The Ig-like V-type domain of mouse myelin protein zero-like protein 2 poses a mixed chemical problem. The site combines aromatic and other nonpolar side chains with hydroxyl groups and charges of both signs, spread over strands and loops. A binder has to cover the greasy parts while leaving the polar groups either a partner or access to water.

Target: VEIYTSGALEAVNGTDVRLKCTFSSFAPVGDALTVTWNFRPRDGGREQFVFYYHMDPFRPMSGRFKDRVVWDGNPERYDVSILLWKLQFDDNGTYTCQVKNPPDVDGLVGTIRLS

Starting minibinder, 69 residues: SKERRILIMRLKLLKSSIEDLEITYNILKAAIEDGASDEGIKKAMKAFRIDLKRFKKDLNKVIEEIKKQ

Folding the sequences together gives this model.
């Protein structure tokens, strides 16, 4: 899978931002497609779960991203973007987008640096 | 060899399904620990069961390929 992202974004605290991620695959898109979004804070620390999609979206039920992540993708159109609502200062860091479309499961994750 | 290339491909798919299964396990665990609604838990369980089924299929494909060699 080839993943396309914006690379870097600047956004204002209190606003909403769209984390754009699109992809291409040699295999047809179907029920096996999975999408994972993770976050790594700029100041270091462990990677945090942001979002998962496999036929249905799954948002965090606790933590900093609770109630702030919204699915905005359409996999049939090769779009797996999410919305992050009500930006906070600590949302500064690196977001990764991973798409797997078996048997097409190779490739680098997409990266968006938000500041 | 062709047989080795097939086995390497099957291992790659198996690793991918293991990664997804860990994600859906954590989603299910969080749903239960955070007191999600019955509908929320059912949805998380469905996701986990789907990934478990894929893992079993991918594992069996590896086992079958090893037996051929």
């Amino acid at each position: 899978v080839e993943i396309y992202t914006s690379g870097a974004l600047e956004a204002v605290n209190g606003t909403d931002v769209r984390l754009k991620c699109t992809f291409s695959s040699f295999a047809p898109v179907g029920d096996a497609l999975t999408v994972t979004w993770n976050f790594r804070p700029r100041d270091g620390g462990r990677e945090q779960f942001v979002f998962y999609y496999h036929m249905d979206p799954f948002r965090p039920m606790s933590g900093r991203f609770k109630d702030r992540v919204v699915w905005d993708g359409n996999p049939e159109r090769y779009d797996v973007s999410i919305l992050l609502w009500k930006l906070q200062f600590d949302d500064n860091g690196t977001y990764t987008c991973q798409v797997k479309n078996p048997p097409d499961v190779d490739g680098l994750v997409g990266t968006i640096r938000l500041s | 060899s062709k047989e080795r290339r097939i086995l390497i491909m099957r291992l790659k798919l198996l690793k991918s399904s293991i990664e997804d299964l860990e994600i859906t396990y954590n989603i299910l665990k969080a749903a239960i620990e955070d007191g999600a609604s019955d509908e929320g838990i059912k949805k998380a369980m469905k996701a986990f069961r789907i990934d478990l089924k894929r893992f079993k299929k991918d594992l069996n494909k590896v086992i079958e390929e090893i037996k051929k060699q």

All structures here are predictions, and effects on binding are computed from their interfaces, not measured. The binder meets the target with two helices and the loop between them. Each round makes one change to the current lead, initially the starting design.

### Round 1: Glu19

Glutamate 19 to glutamine neutralizes a helix 1 residue that forms a salt bridge with target Lys100. Predicted binding is about the same, so the lead stays. Gln19 hydrogen-bonds to the lysine, suggesting that a neutral polar partner can stand in for the charge.

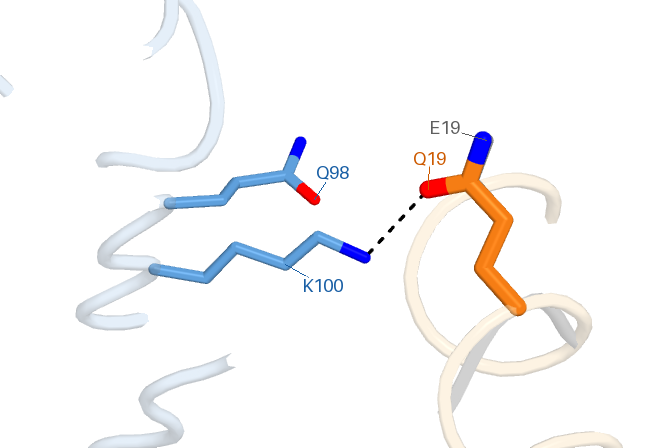
Glutamate 19 to glutamine beside target Gln98 and Lys100, with the old side chain gray, the new one orange and target residues blue. Only one of the repeated predictions is pictured each time, with dashes for its possible hydrogen bonds; a bond that most other predictions lack is treated as absent in the text.

### Round 2: Thr24

Threonine 24 to aspartate alters a helix 1 residue resting against target Tyr52. The calculation has no real preference, and threonine stays. Asp24 keeps the contact and adds a hydrogen bond, perhaps offset by binder contacts lost at target Ala32, Met61 and Ser62.

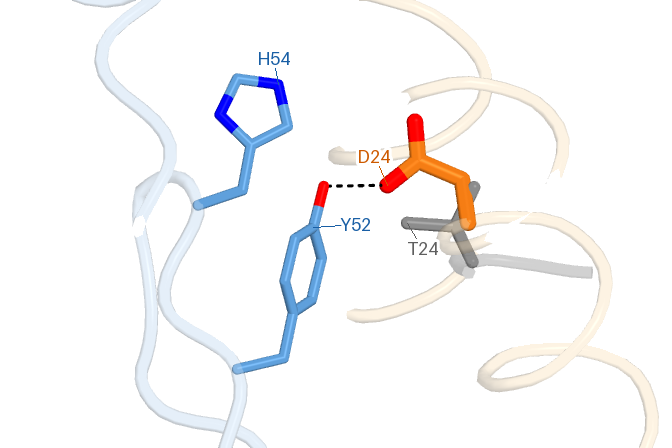
Threonine 24 to aspartate, with target Tyr52 and His54.

### Round 3: Asp20

Aspartate 20 to histidine replaces a helix 1 acid that hydrogen-bonds to target Thr34 and pairs with Lys100. The change is strongly disfavored by the calculation. No reliable binding arrangement emerges, so new contacts cannot be described. A bulkier, mostly neutral ring probably cannot serve both partners as the carboxylate does.

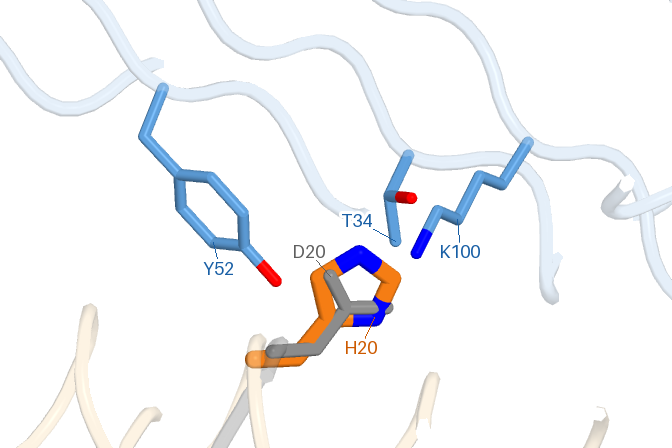
Aspartate 20 to histidine, with target Thr34, Tyr52 and Lys100.

### Round 4: Ala36

Alanine 36 to aspartate puts a charge in the binder's loop, where alanine touches target Met61. Expected affinity is essentially unchanged, and the lead stands. Asp36 still meets Met61, although binder Ala31 no longer does. There seems to be room for a short polar side chain.

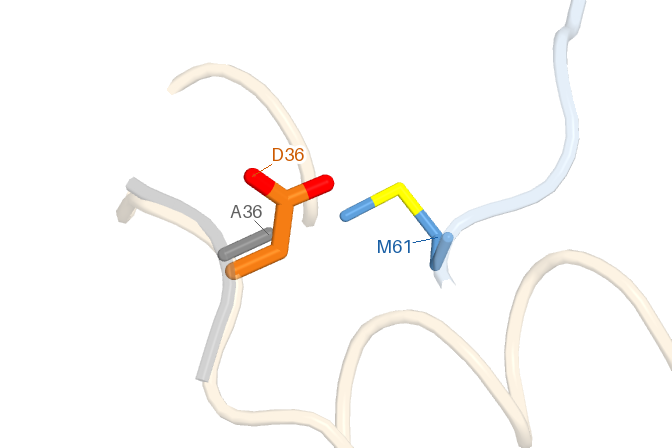
Alanine 36 to aspartate, beside target Met61.

### Round 5: Asp34

Aspartate 34 to glutamate lengthens an acid at the end of helix 1 that hydrogen-bonds to target Ser62. The calculation rates the two alike, so aspartate remains. Glu34 makes the same bond, which apparently tolerates either length.

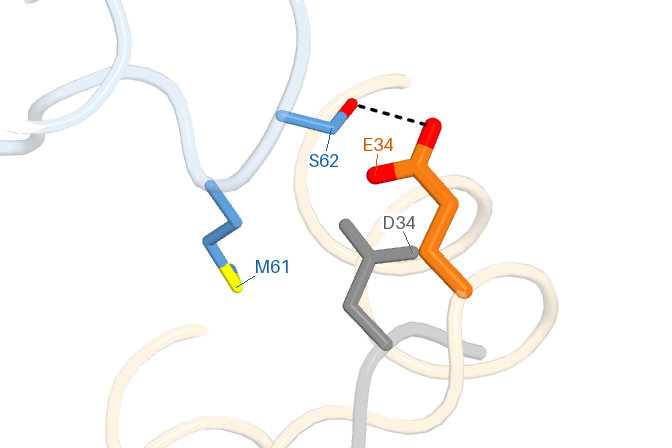
Aspartate 34 to glutamate, with target Met61 and Ser62.

### Round 6: Asn60

Asparagine 60 to lysine changes a helix 2 position with no persistent target contact. Predicted binding holds level, and the change is not kept. Lysine finds no lasting partner either, as might be expected away from the interface.

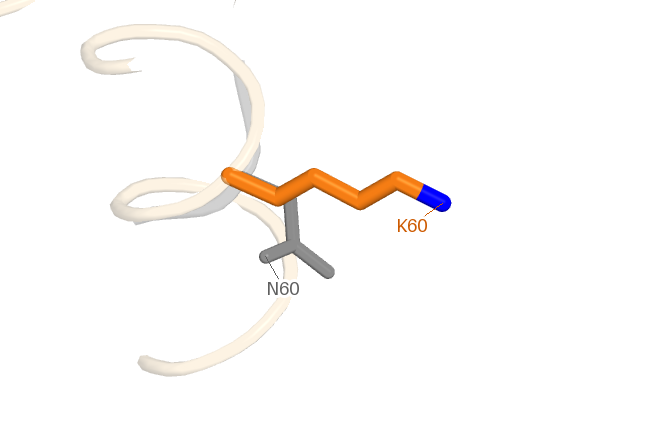
Asparagine 60 to lysine, with no target residue near enough to draw.

### Round 7: Lys43

Lysine 43 to arginine affects a helix 2 residue that lies against target Asp56 and Phe58 and hydrogen-bonds to the Pro57 backbone. This is predicted to strengthen binding, and the variant becomes the current lead. Yet Arg43 only grazes Phe58, while binder Asp51 gains contact with target Tyr52. These contacts do not readily explain the gain.

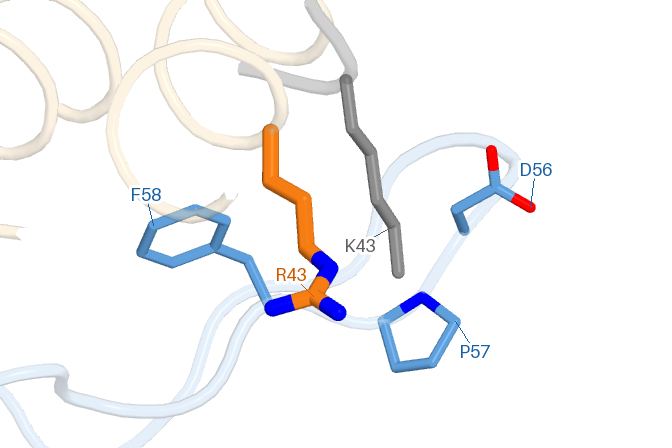
Lysine 43 to arginine, with target Asp56, Pro57 and Phe58.

### Round 8: Lys46

Lysine 46 to arginine makes the same swap a turn along helix 2, where lysine forms a salt bridge with target Asp56. It is expected to reduce affinity. Arg46 has no stable target contact, and nearby packing shifts. Since the charge is conserved, the bridge probably depends on lysine's shape and reach.

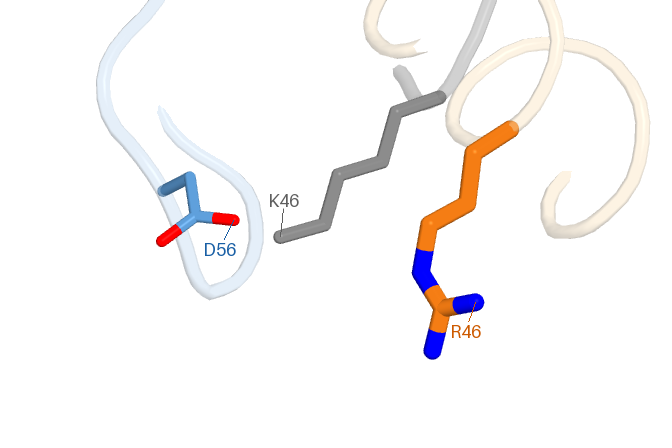
Lysine 46 to arginine, near target Asp56.

### Round 9: Glu19

Glutamate 19 to tryptophan puts a large aromatic in place of the acid paired with target Lys100. The calculation disfavors it. Trp19 lies along the lysine and hydrogen-bonds to target Gln98, but this apparently does not replace a polar partner for the lysine's charged tip.

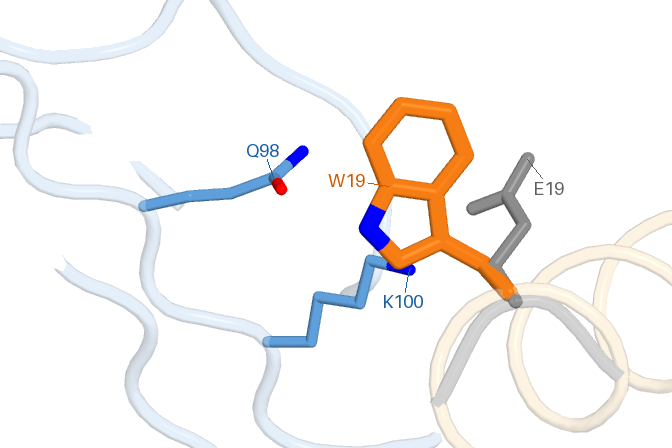
Glutamate 19 to tryptophan, with target Gln98 and Lys100.

### Round 10: Ala31

Alanine 31 to phenylalanine enlarges a helix 1 residue touching target Met61. The change is predicted to weaken binding. Phe31 reaches both Phe58 and Met61, but binder Asp20 loses target Thr34, and binder Lys12 loses target Val105. The ring may nudge the helix out of position, at a cost several turns away.

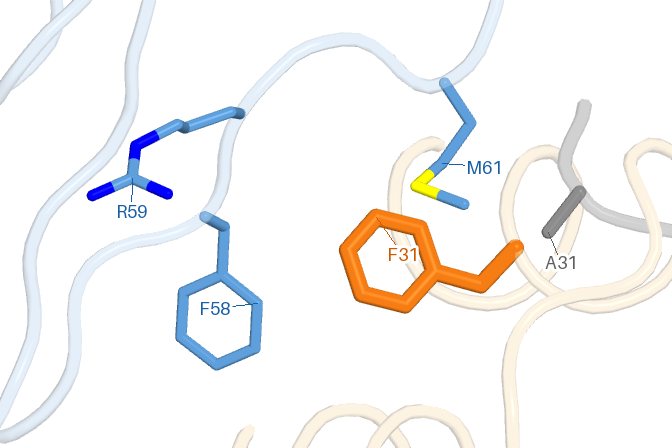
Alanine 31 to phenylalanine, with target Phe58, Arg59 and Met61.

### Round 11: Ala36

Alanine 36 to tryptophan adds bulk to the loop, where alanine now only brushes target Met61. It is expected to reduce affinity sharply. Trp36 contacts target Phe58, Met61 and Ser62 and hydrogen-bonds to the serine, but Asp20 and Lys12 suffer the same losses as in round 10. Since aspartate is tolerated here, size is the likely trouble.

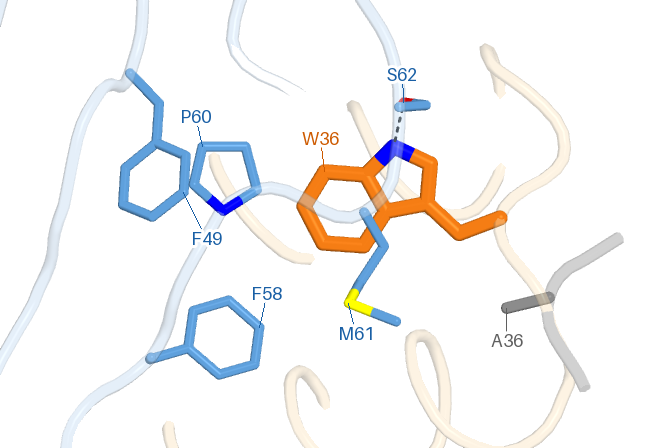
Alanine 36 to tryptophan, with target residues including Phe58, Met61 and Ser62.

### Round 12: Asp20

Aspartate 20 to leucine swaps the acid linking target Thr34 and Lys100 for a similarly branched hydrocarbon. Predicted binding weakens. Leu20 touches both residues but offers neither a hydrogen bond nor a salt bridge. Together with the histidine result, this suggests that the carboxylate matters beyond filling space.

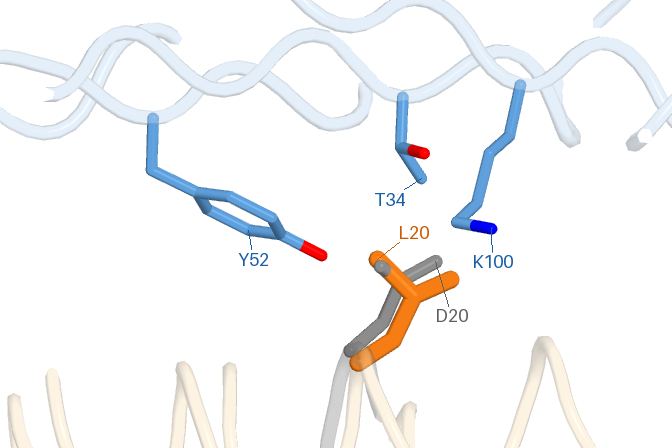
Aspartate 20 to leucine, with target Thr34, Tyr52 and Lys100.

### Round 13: Lys12

Lysine 12 to tyrosine replaces a helix 1 residue that sits against target Val105 and forms a salt bridge with Asp106. The calculation disfavors this heavily. Tyr12 makes only glancing contact with either. Lysine likely suits the spot because it offers a flexible hydrocarbon stem to the valine and a positive tip to the aspartate.

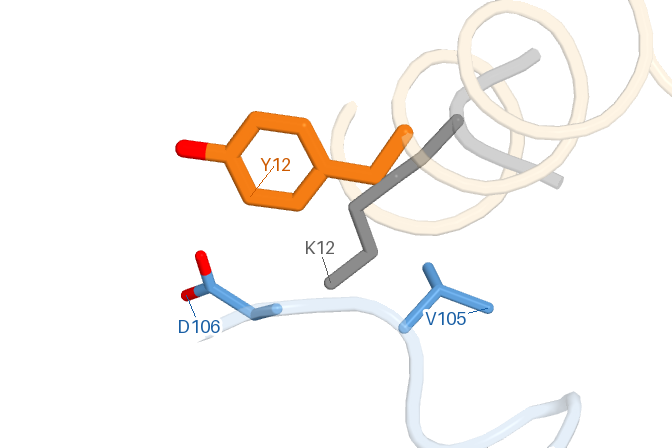
Lysine 12 to tyrosine, with target Val105 and Asp106.

### Round 14: Glu19

Glutamate 19 to phenylalanine exchanges the salt bridge partner of target Lys100 for a nonpolar ring. This is expected to reduce affinity. Phe19 rests against target Gln98 and Lys100, and binder Lys46 loses its bridge to target Asp56. With glutamine tolerated and both aromatics disfavored, a polar bond to Lys100 seems to be what counts.

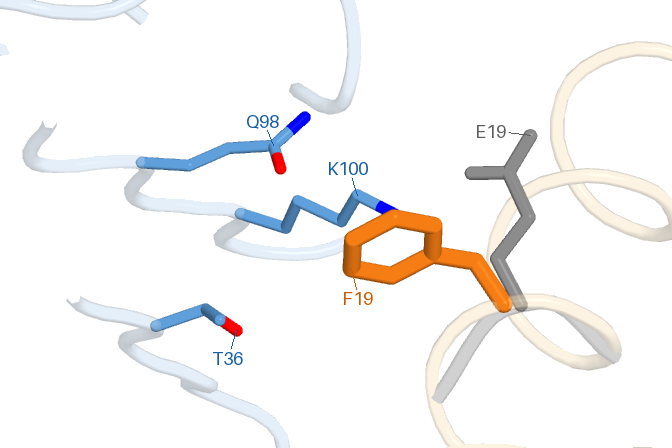
Glutamate 19 to phenylalanine, with target Thr36, Gln98 and Lys100.

### Round 15: Arg54

Arginine 54 to glutamine shortens and neutralizes a helix 2 residue in contact with target Ala32. It is predicted to strengthen binding greatly, and joins Arg43 in the current lead. Gln54 only skims target Ala32 and His54, while binder Ser16 gains a hydrogen bond to target Lys100. Removing a long, unpaired cation may let the binder settle better, though the contacts alone hardly explain so large an effect.

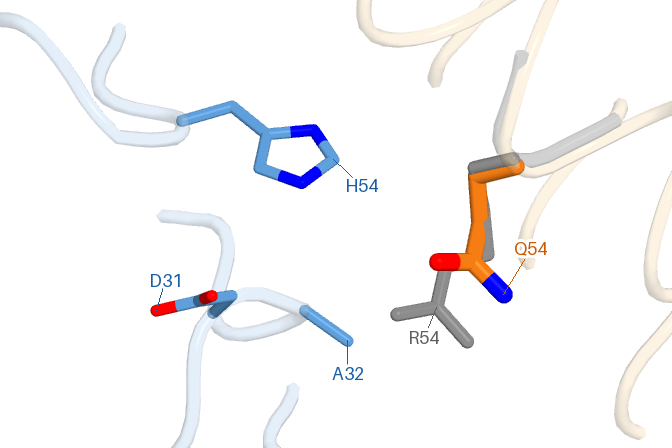
Arginine 54 to glutamine, with target Asp31, Ala32 and His54.

### Round 16: Gly40

Glycine 40 to isoleucine adds a branched side chain where helix 2 scarcely reaches target Met61. The change is disfavored by the calculation. Ile40 makes fuller contact with Met61, but packing is lost between binder Ile27 and target Tyr52, and between binder Asp34 and target Ser62. The added bulk may act as a wedge.

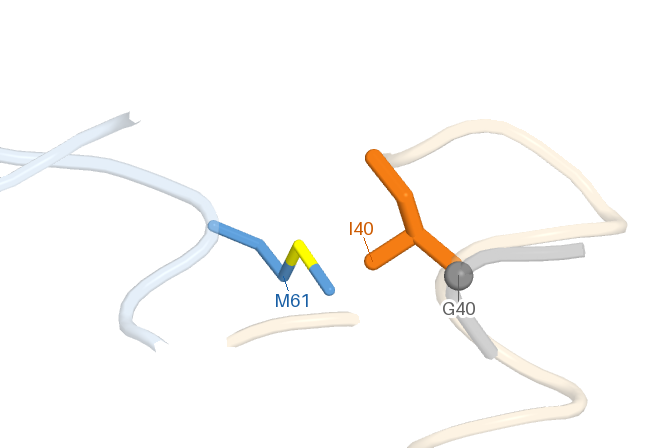
Glycine 40 to isoleucine, beside target Met61.

### Round 17: Ala47

Alanine 47 to tryptophan enlarges a helix 2 residue in light contact with target Phe58. It is predicted to weaken binding severely. The modelled complex is too uncertain to give new contacts, but a plausible reading is that the indole has no room against this target loop.

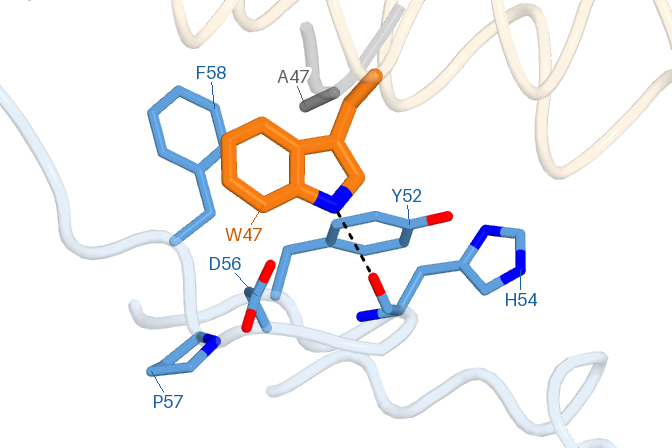
Alanine 47 to tryptophan, with target residues including Tyr52, His54 and Phe58.

### Round 18: Ile27

Isoleucine 27 to methionine changes the helix 1 residue nestled among target Phe49, Tyr52 and Phe58. This is expected to enhance affinity, and it is carried forward. Met27 touches the same rings, while binder Ala31 regains target Met61 and binder Arg43 bonds to target Asp56 and the Pro57 backbone. An unbranched, flexible chain may fit the aromatic patch in a way that lets its neighbors engage.

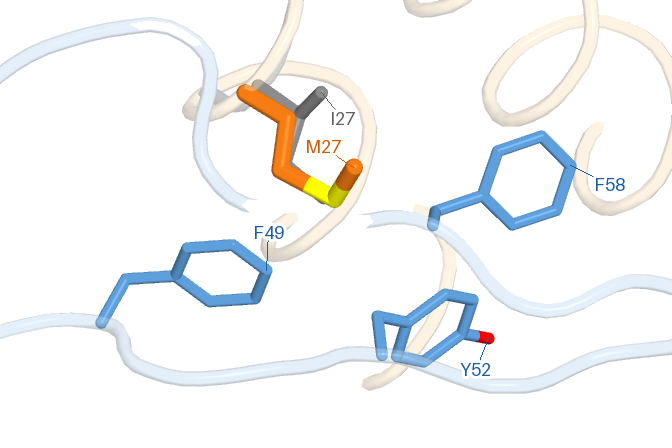
Isoleucine 27 to methionine, with target Phe49, Tyr52 and Phe58.

### What the predictions favor

The best design of the series combines lysine 43 to arginine, arginine 54 to glutamine and isoleucine 27 to methionine. The calculation strongly favors it over the start and models its interface with confidence.

Final sequence: SKERRILIMRLKLLKSSIEDLEITYNMLKAAIEDGASDEGIKRAMKAFRIDLKQFKKDLNKVIEEIKKQ

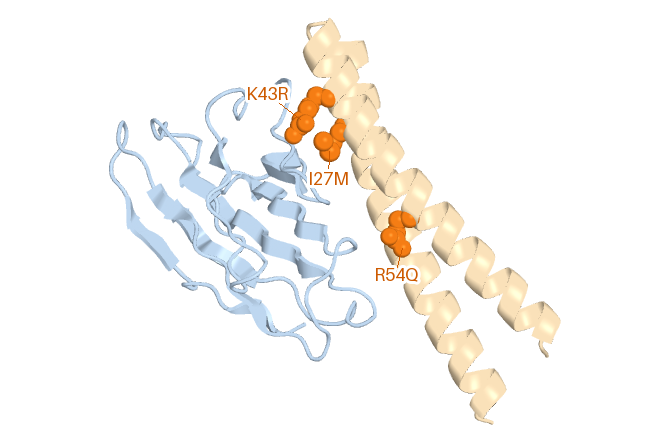
The final complex, with the target pale blue, the binder pale orange and the side chains that differ from the start as orange spheres.

Along helix 1, the predictions favor specific polar partners: Lys12 for target Val105 and Asp106, Asp20 for target Thr34 and Lys100, and glutamate or glutamine at position 19 for that same lysine. The target's aromatic patch is best served, of the two residues compared, by a flexible methionine at binder position 27. Binder Leu13, Ser16, Ile23, Ile50 and Asp51 also line the interface, but their preferences are untested.

On helix 2, the predictions favor Arg43 and Lys46 facing target Asp56, and glutamine over arginine at position 54. Lysine and arginine need to be judged position by position. The polar swaps tried at binder positions 24, 34, 36 and 60 make little computed difference.

The things to avoid are trading the polar partners on helix 1 for rings or hydrocarbons, and putting large side chains at binder positions 31, 36, 40 and 47. Bulk there can add local contacts while others slip away, so the predictions favor small residues opposite target Phe58 and Met61.